User: The target is a histidine phosphatase family protein from Planctomycetota, possibly just one domain of it, and the binder is a nanobody.

Target: MIEVMLIRPGSTTFDEEGRIKGALDIPLSLQGEAQSAALAEELASQQLDCLYVAPCDSAAQSASKISKLNGCRTKVLECLRNVDHGLWQGKLVADVKRCQPKVYRQFQEHPTDVCPPEGETVKEAYERITSAIERIRRKHRGGRIGMLVPQPMNAVVRVALVGGSLGDLWQSELDFGTFEVLKVSADTAAPVSELSSLPS

Starting nanobody: EVQLVESGGGLVQPGGSLRLSCAASGFTISDYDMAWFRQAPGKEREFVAESLDEDFIEYGASVVGRFTMSRDDSKNTVYLQMNSLRAEDTAVYYCAALPRSSPSQDFDYWGQGTLVTVSS

Here is the predicted structure of the unmutated complex.
Amino acid sequence: MIEVMLIRPGSTTFDEEGRIKGALDIPLSLQGEAQSAALAEELASQQLDCLYVAPCDSAAQSASKISKLNGCRTKVLECLRNVDHGLWQGKLVADVKRCQPKVYRQFQEHPTDVCPPEGETVKEAYERITSAIERIRRKHRGGRIGMLVPQPMNAVVRVALVGGSLGDLWQSELDFGTFEVLKVSADTAAPVSELSSLPS
Amino acid sequence: EVQLVESGGGLVQPGGSLRLSCAASGFTISDYDMAWFRQAPGKEREFVAESLDEDFIEYGASVVGRFTMSRDDSKNTVYLQMNSLRAEDTAVYYCAALPRSSPSQDFDYWGQGTLVTVSS
């Protein structure tokens, strides 16, 4: 058993404008800076073996604030990079909903069936983290770690850790600069999820 | 018995490149998590890179995208390729090792370090 603090970085201007960020590297907004500072205060007394961080500016800036107060080591993992939404990146979600309602609904209800032009599927993002998650579970057996990952990759990581469904990827149940605590089995068997049951 | 010996440090201009080597003896690196750390004058030791196995490498935020760690199990050696060097990369660079099966968060073995100076 390990405990994973699954953390969403502070907001960016793209998040505040309702734009599809995907793999674009947008730094924290002023509001995101404040969210990340409050998050760092909340996590300051937590016992963390380390903090694994997605390779983007908003995650790095959030992680820097956390490690400054907590003292934990941060480790950037390339495989935690956000889901690449390809040519959708930069578009307003509201424009996709208005101008392409079938695409919007399909991604909302069946995100595993959608591949953005020049992007990747959520199944592909899941596949690139599977071995890393298994290594992390073994390395931190009986411990507590943080994983700081932007949405929608945050949802993919959650499913890889504890199974279940992705939910509505246009939304997030986890607010900016917040976290949830997951209890993760150290066993080698992957949890059952909508992503683990799909054919490769 | 167990030794880690770093080499390849030196003086380099900003924007330049260096390749560090860490030769291990007394153990087989294939069974260890191998890492690079650095310590600048007056600062605490900073995580640079770690290889948990040949396909799983982690980087510190300050070096990601510029540094590349690799290993050569046949030579019992790990490498750190440092590109686009900056003045803030000036530090003593240390190689470290921890048995892959160990639950410890601290590395068991450390080298003496090799000095890298980035200066115009």
């Amino acid at each position: 058993m390990i405990e994973v603090m699954l953390i969403r970085p502070g907001s960016t201007t793209f998040d505040e404008e309702g734009r599809i960020k995907g793999a674009l590297d947008i730094p924290l907004s002023l509001q995101g800076e404040a969210q990340s500072a409050a998050l760092a205060e909340e996590l300051a007394s937590q016992q963390l073996d380390c903090l694994y961080v997605a390779p983007c500016d908003s995650a790095a800036q959030s992680a820097s604030k956390i490690s400054k107060l907590n003292g934990c080591r941060t480790k950037v993992l390339e495989c935690l990079r956000n889901v690449d939404h390809g040519l959708w990146q930069g578009k307003l979600v509201a424009d996709v909903k208005r101008c392409q309602p079938k695409v919007y609904r399909q991604f909302q209800e069946h995100p595993t069936d959608v591949c953005p032009p020049e992007g990747e599927t959520v199944k592909e993002a899941y596949e690139r983290i599977t071995s890393a998650i298994e290594r992390i579970r073994r390395k931190h057996r009986g411990g507590r770690i943080g994983m700081l990952v932007p949405q929608p990759m945050n949802a993919v990581v959650r499913v890889a850790l504890v199974g279940g469904s992705l939910g509505d990827l246009w939304q997030s149940e986890l607010d900016f600069g917040t976290f949830e605590v997951l209890k993760v089995s150290a066993d080698t068997a992957a949890p059952v999820s909508e992503l683990s049951s799909l054919p490769s | 018995e167990v030794q880690l010996v770093e080499s390849g440090g030196g003086l380099v201009q900003p924007g330049g490149s260096l390749r560090l080597s860490c030769a291990a003896s007394g153990f087989t690196i294939s069974d260890y998590d191998m890492a690079w750390f650095r310590q600048a004058p007056g600062k605490e030791r900073e995580f640079v890179a770690e290889s948990l196995d040949e396909d799983f490498i982690e980087y510190g935020a300050s070096v990601v995208g510029r540094f590349t760690m690799s290993r050569d199990d046949s030579k019992n050696t790990v490498y750190l390729q440092m590109n686009s060097l900056r003045a803030e990369d000036t530090a003593v660079y240390y190689c470290a090792a921890l048995p892959r099966s160990s639950p410890s968060q601290d590395f068991d073995y450390w080298g003496q370090g090799t000095l890298v100076t980035v200066s115009s």

Where is the site?

Advisor: It spans the target's helical Ala132, Arg135, Ile136, Lys139 and His140, strand residues Thr74, Lys75 and Val76, and loop residues Asp49, Arg73 and Leu77. Numbering is sequential along each chain, not by an antibody scheme. All structures and outcomes here are computed predictions rather than measurements.

User: The nanobody's Gln105, in CDR3, grazes the target's Asp49, Arg73, Lys139 and His140. Is the Gln105Asn variant predicted to be a stronger binder?

Advisor: No, far weaker, and it has no reliable modelled placement. Asparagine keeps the amide but is one carbon shorter, so reach may matter.

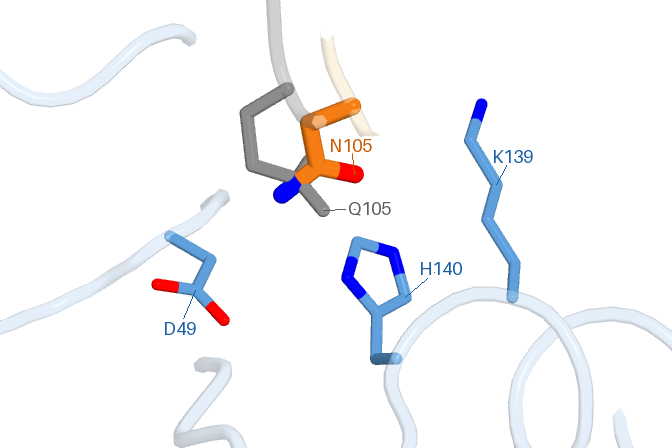
Gln105Asn near Asp49, Lys139 and His140, with the old side chain gray, the new one orange and target residues blue. Each close-up shows one of several predicted models, with close polar atoms joined by dashes; the text counts only contacts that most of the models share.

User: Arg100 in CDR3 rests against the target's like-charged Arg135. Will Arg100Glu let the binder engage more strongly?

Advisor: No, much less strongly in the prediction, and the binding arrangement becomes uncertain. An acid looks like a natural partner for Arg135, so the contacts don't explain this.

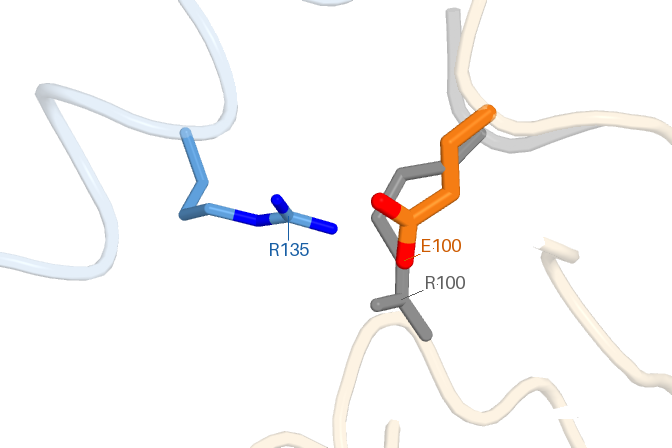
Arg100Glu laid onto the parent's pose, beside target Arg135.

User: Asp31 in CDR1 has no consistent target contact. Should Asp31Leu go into the affinity-maturation round?

Advisor: It's optional; predicted binding seems unaffected. Leucine finds no partner either, so the position probably lies outside the interface.

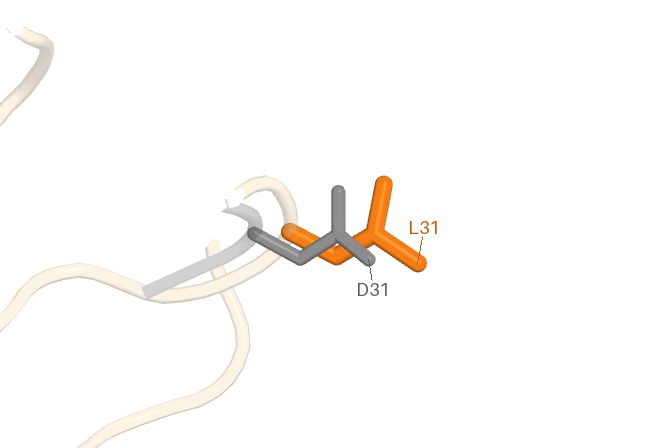
Asp31Leu, with no target residue close enough to draw.

User: Back at Arg100, next to the target's Arg135, is the Arg100Asp variant a stronger binder?

Advisor: No, it's predicted to be far weaker, with no dependable placement. Both acids fare alike, which suggests trouble with negative charge here, whatever the length.

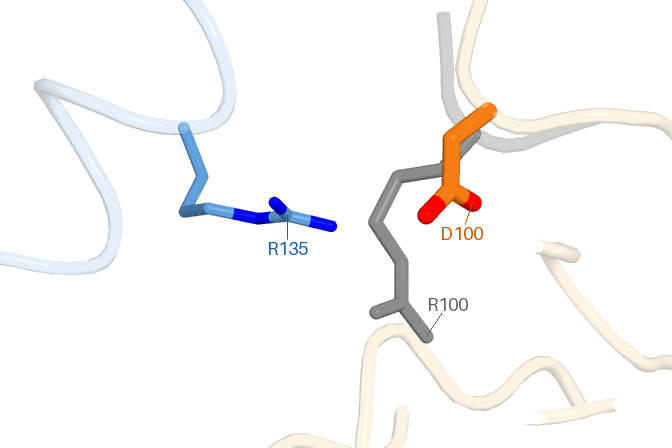
Arg100Asp laid onto the parent's pose, beside target Arg135.

User: Will Gln105Trp, replacing that light touch around the target's Lys139 and His140, strengthen engagement?

Advisor: No, modelled engagement falls sharply and the complex is poorly defined. The bulky ring may be a bad substitute for a slim, polar side chain.

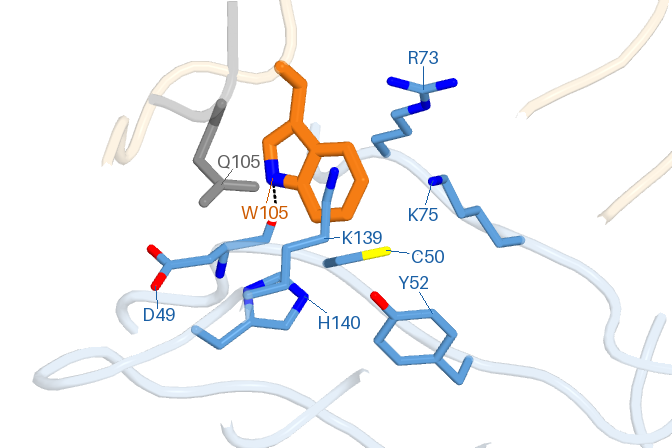
Gln105Trp amid target residues including Asp49, Arg73, Lys139 and His140.

User: Pro103 in CDR3 just brushes the target's Lys139. Should Pro103Phe go into maturation?

Advisor: No; it seems to undermine predicted binding badly, leaving no trustworthy arrangement. An aromatic ring may suit this charged edge poorly, though that is an inference.

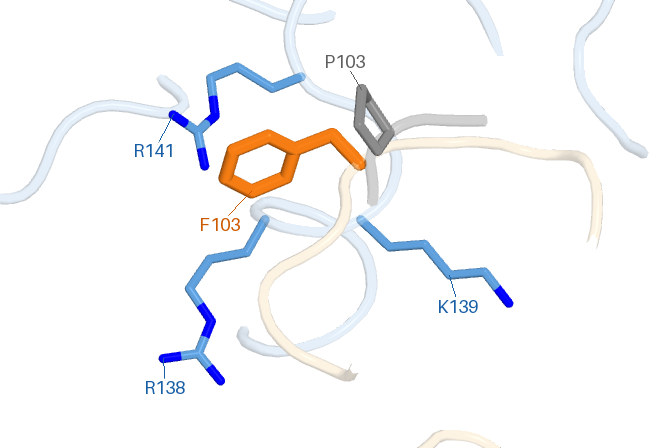
Pro103Phe near target Arg138, Lys139 and Arg141.

User: Phe56 in CDR2 sits against the target's Ala132. Is the Phe56Tyr variant a stronger binder?

Advisor: No, it's predicted to be weaker, and its placement is uncertain. Tyrosine adds only a hydroxyl, which may be costly to bury against a nonpolar surface.

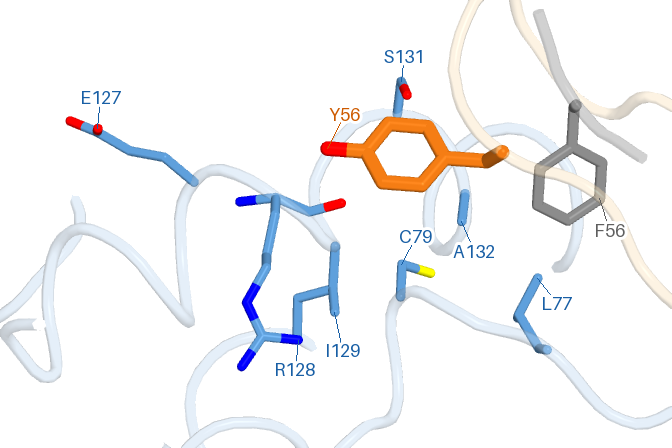
Phe56Tyr among target residues including Leu77, Ser131 and Ala132.

User: Will Arg100Leu, removing the charge beside the target's Arg135, let the binder engage more strongly?

Advisor: No, about as strongly in the prediction. Leucine makes no lasting target contact, so the arginine seems dispensable, and the acids probably introduce a problem of their own.

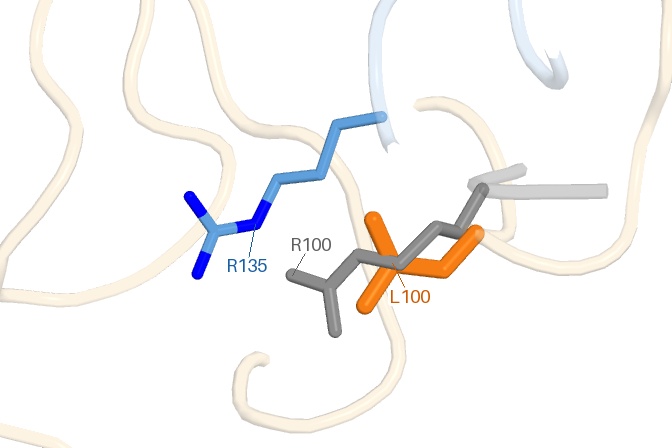
Arg100Leu beside target Arg135.

User: Leu52 in CDR2 has a backbone hydrogen bond with the target's Arg135 and leans on Lys139. Should Leu52Gln go into maturation?

Advisor: Yes; it seems to boost predicted binding, and this design becomes the parent sequence. Gln52 lies against Arg135, without the hydrogen bond or the Lys139 contact. A polar side chain may suit these charged neighbours better.

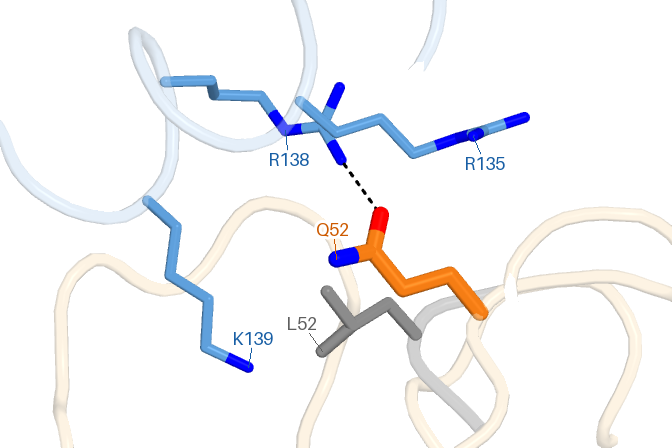
Leu52Gln near target Arg135, Arg138 and Lys139.

User: In this parent, Gln105 hydrogen-bonds to the backbone of the target's Lys139. Is the Gln105Asn variant a stronger binder here?

Advisor: No, it's again predicted to be far weaker. Asn105 only skims Asp49, Arg73 and His140, and the shorter amide apparently cannot reach the Lys139 backbone.

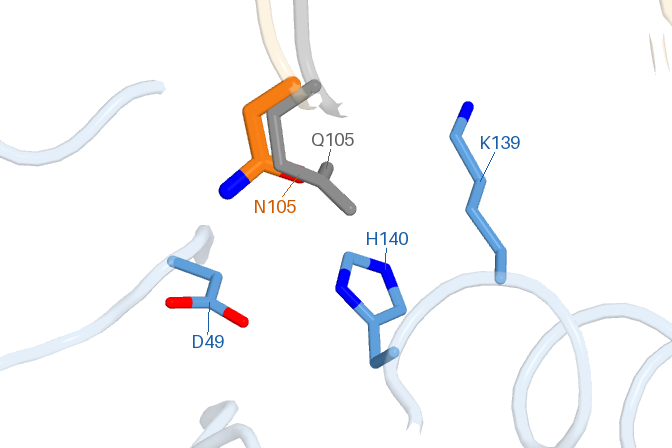
Gln105Asn near target Asp49, Lys139 and His140.

User: Glu58 in CDR2 lies against the target's Lys75 and Leu77, forming a salt bridge with Lys75. Will Glu58Ala strengthen engagement?

Advisor: Yes, predicted engagement is much stronger, and Leu52Gln/Glu58Ala becomes the parent sequence. Ala58 only lightly meets Lys75, Val76 and Leu77. The nanobody's Glu50 already pairs with Lys75, so shedding a bulky charge beside nonpolar Leu77 may outweigh the lost salt bridge.

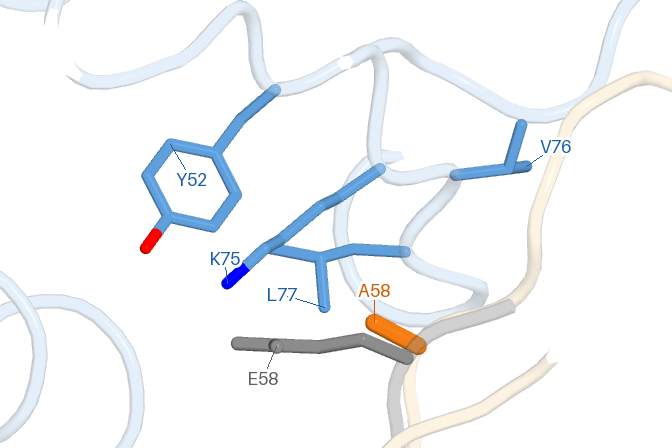
Glu58Ala near target Tyr52, Lys75, Val76 and Leu77.

User: Leu98 in CDR3 grazes the target's Lys139. Should Leu98Thr go into maturation?

Advisor: It's optional; modelled binding hardly changes. Threonine keeps the same faint contact, which probably contributes little.

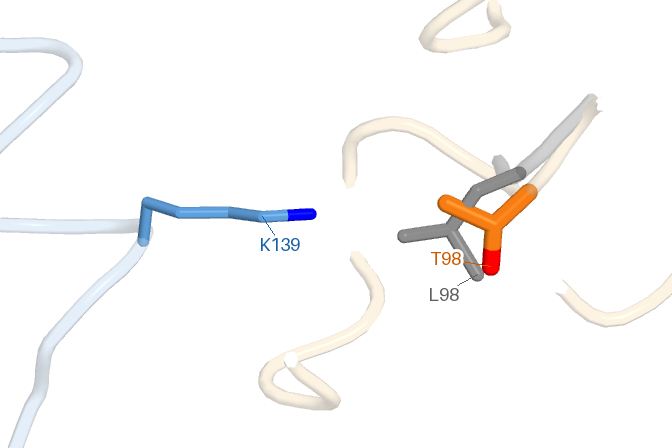
Leu98Thr near target Lys139.

User: Tyr59 in CDR2 makes a backbone-to-backbone hydrogen bond with the target's Val76. Is the Tyr59Asp variant a stronger binder?

Advisor: No, it's predicted to bind about as well. The main-chain bond survives, evidently without needing the ring.

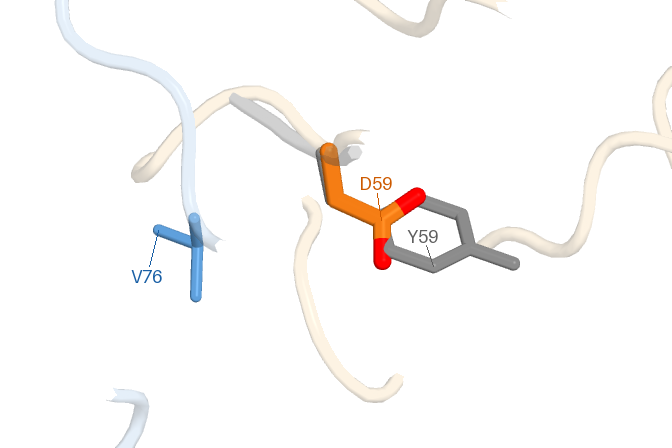
Tyr59Asp beside target Val76.

User: Will Tyr59Arg, at that same link to Val76, let the binder engage more strongly?

Advisor: No, less strongly in the prediction. The backbone bond persists, so the contacts don't explain the drop. Positive charge may be unwelcome near this largely basic site.

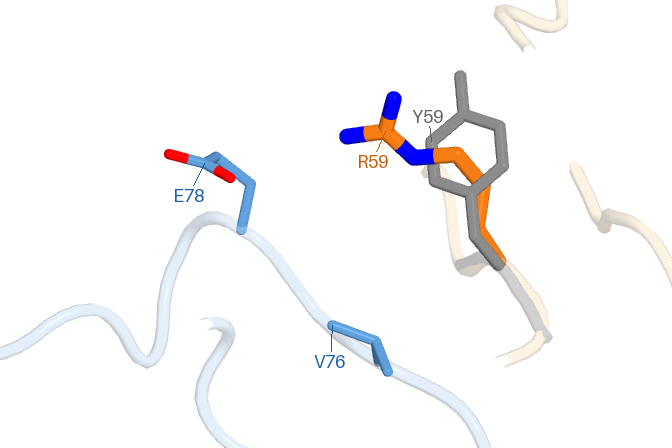
Tyr59Arg near target Val76 and Glu78.

User: Gln105 now rests on the target's Asp49 and hydrogen-bonds to His140 and the Lys139 backbone. Should Gln105Leu go into maturation?

Advisor: No; it seems to undermine predicted binding. Leucine contacts Asp49 and Lys139, but its side chain cannot hydrogen-bond. Alongside asparagine and tryptophan, this suggests that both glutamine's reach and its amide matter.

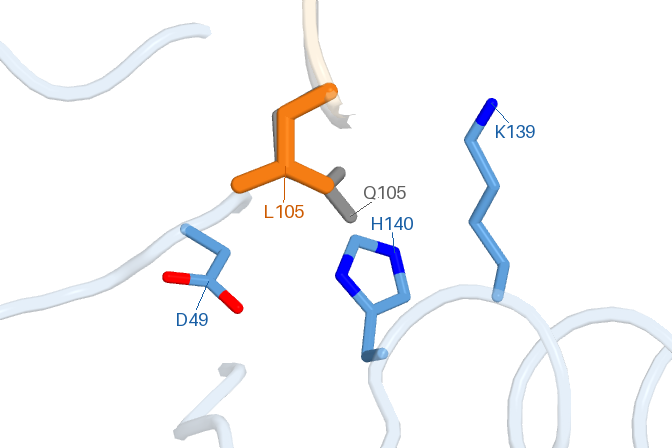
Gln105Leu near target Asp49, Lys139 and His140.

User: Returning to Leu98 and its faint contact with the target's Lys139, is the Leu98Gly variant a stronger binder?

Advisor: No, predicted binding is about the same. Glycine has no regular target contact, and the nanobody's Gln105 loses its bond to the Lys139 backbone. That bond alone may therefore not account for glutamine's value.

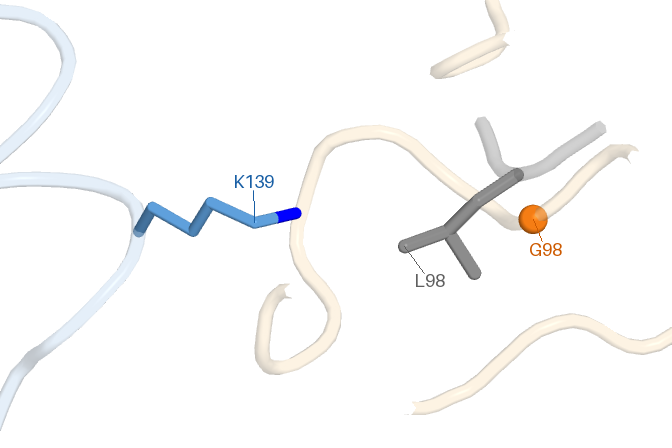
Leu98Gly near target Lys139.

User: Pro103 still just brushes the target's Lys139. Will Pro103Arg strengthen engagement?

Advisor: No, modelled engagement stays about level. Arg103 lies against the target's like-charged Arg141, while the nanobody's Gln105 gains a backbone hydrogen bond with target Arg73; these effects may cancel. Proline isn't essential in this parent, although phenylalanine fares poorly in the starting one.

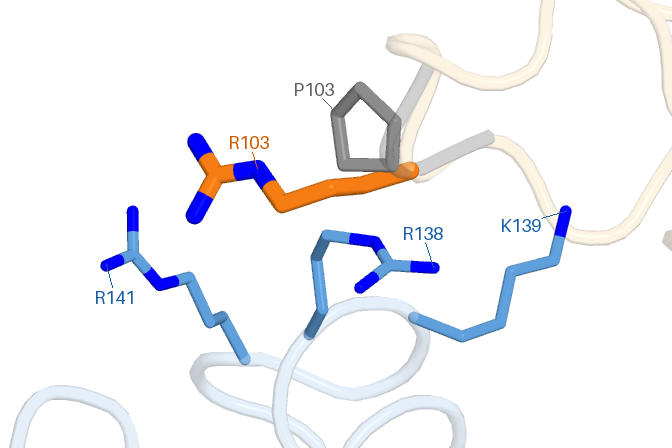
Pro103Arg near target Arg138, Lys139 and Arg141.

User: Which design is best overall?

Advisor: Leu52Gln/Glu58Ala, which has a confidently modelled interface and is predicted to bind far better than the start.

Final nanobody: EVQLVESGGGLVQPGGSLRLSCAASGFTISDYDMAWFRQAPGKEREFVAESQDEDFIAYGASVVGRFTMSRDDSKNTVYLQMNSLRAEDTAVYYCAALPRSSPSQDFDYWGQGTLVTVSS

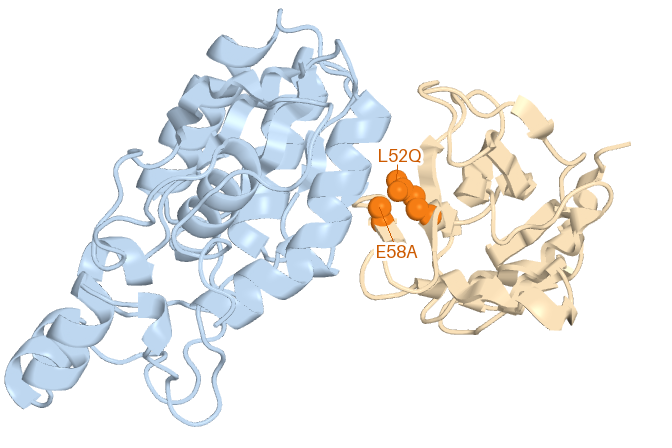
The final complex, with the target pale blue, the binder pale orange and the mutated side chains as orange spheres.

User: What does this target want from a binder?

Advisor: The predictions favor acids on the binder facing the target's basic residues: Asp33 with Lys139, Glu50 with Lys75 and Asp53 with Arg135. The binder's Phe37 and Phe47 cover target Arg73, with Phe47 also on Lys75, while its Val64 and Tyr59 backbone hold Val76. Of these positions, only 59 is probed by mutation.

They also favor phenylalanine at binder position 56, against the target's Leu77, Ala132, Arg135 and Ile136, with small alanine at 58 and polar glutamine at 52. In CDR3, Ser104 makes a backbone hydrogen bond with target Lys139, and glutamine is preferred at 105, reaching Asp49, Lys139 and His140. Binder positions 31 and 98 tolerate the changes tried.

The predictions argue against acids at 100, tyrosine at 56, arginine at 59, phenylalanine at 103, and asparagine, tryptophan or leucine at 105. Even on this basic surface, an acid isn't automatically useful: the largest predicted gain comes from replacing the salt-bridged Glu58 with alanine.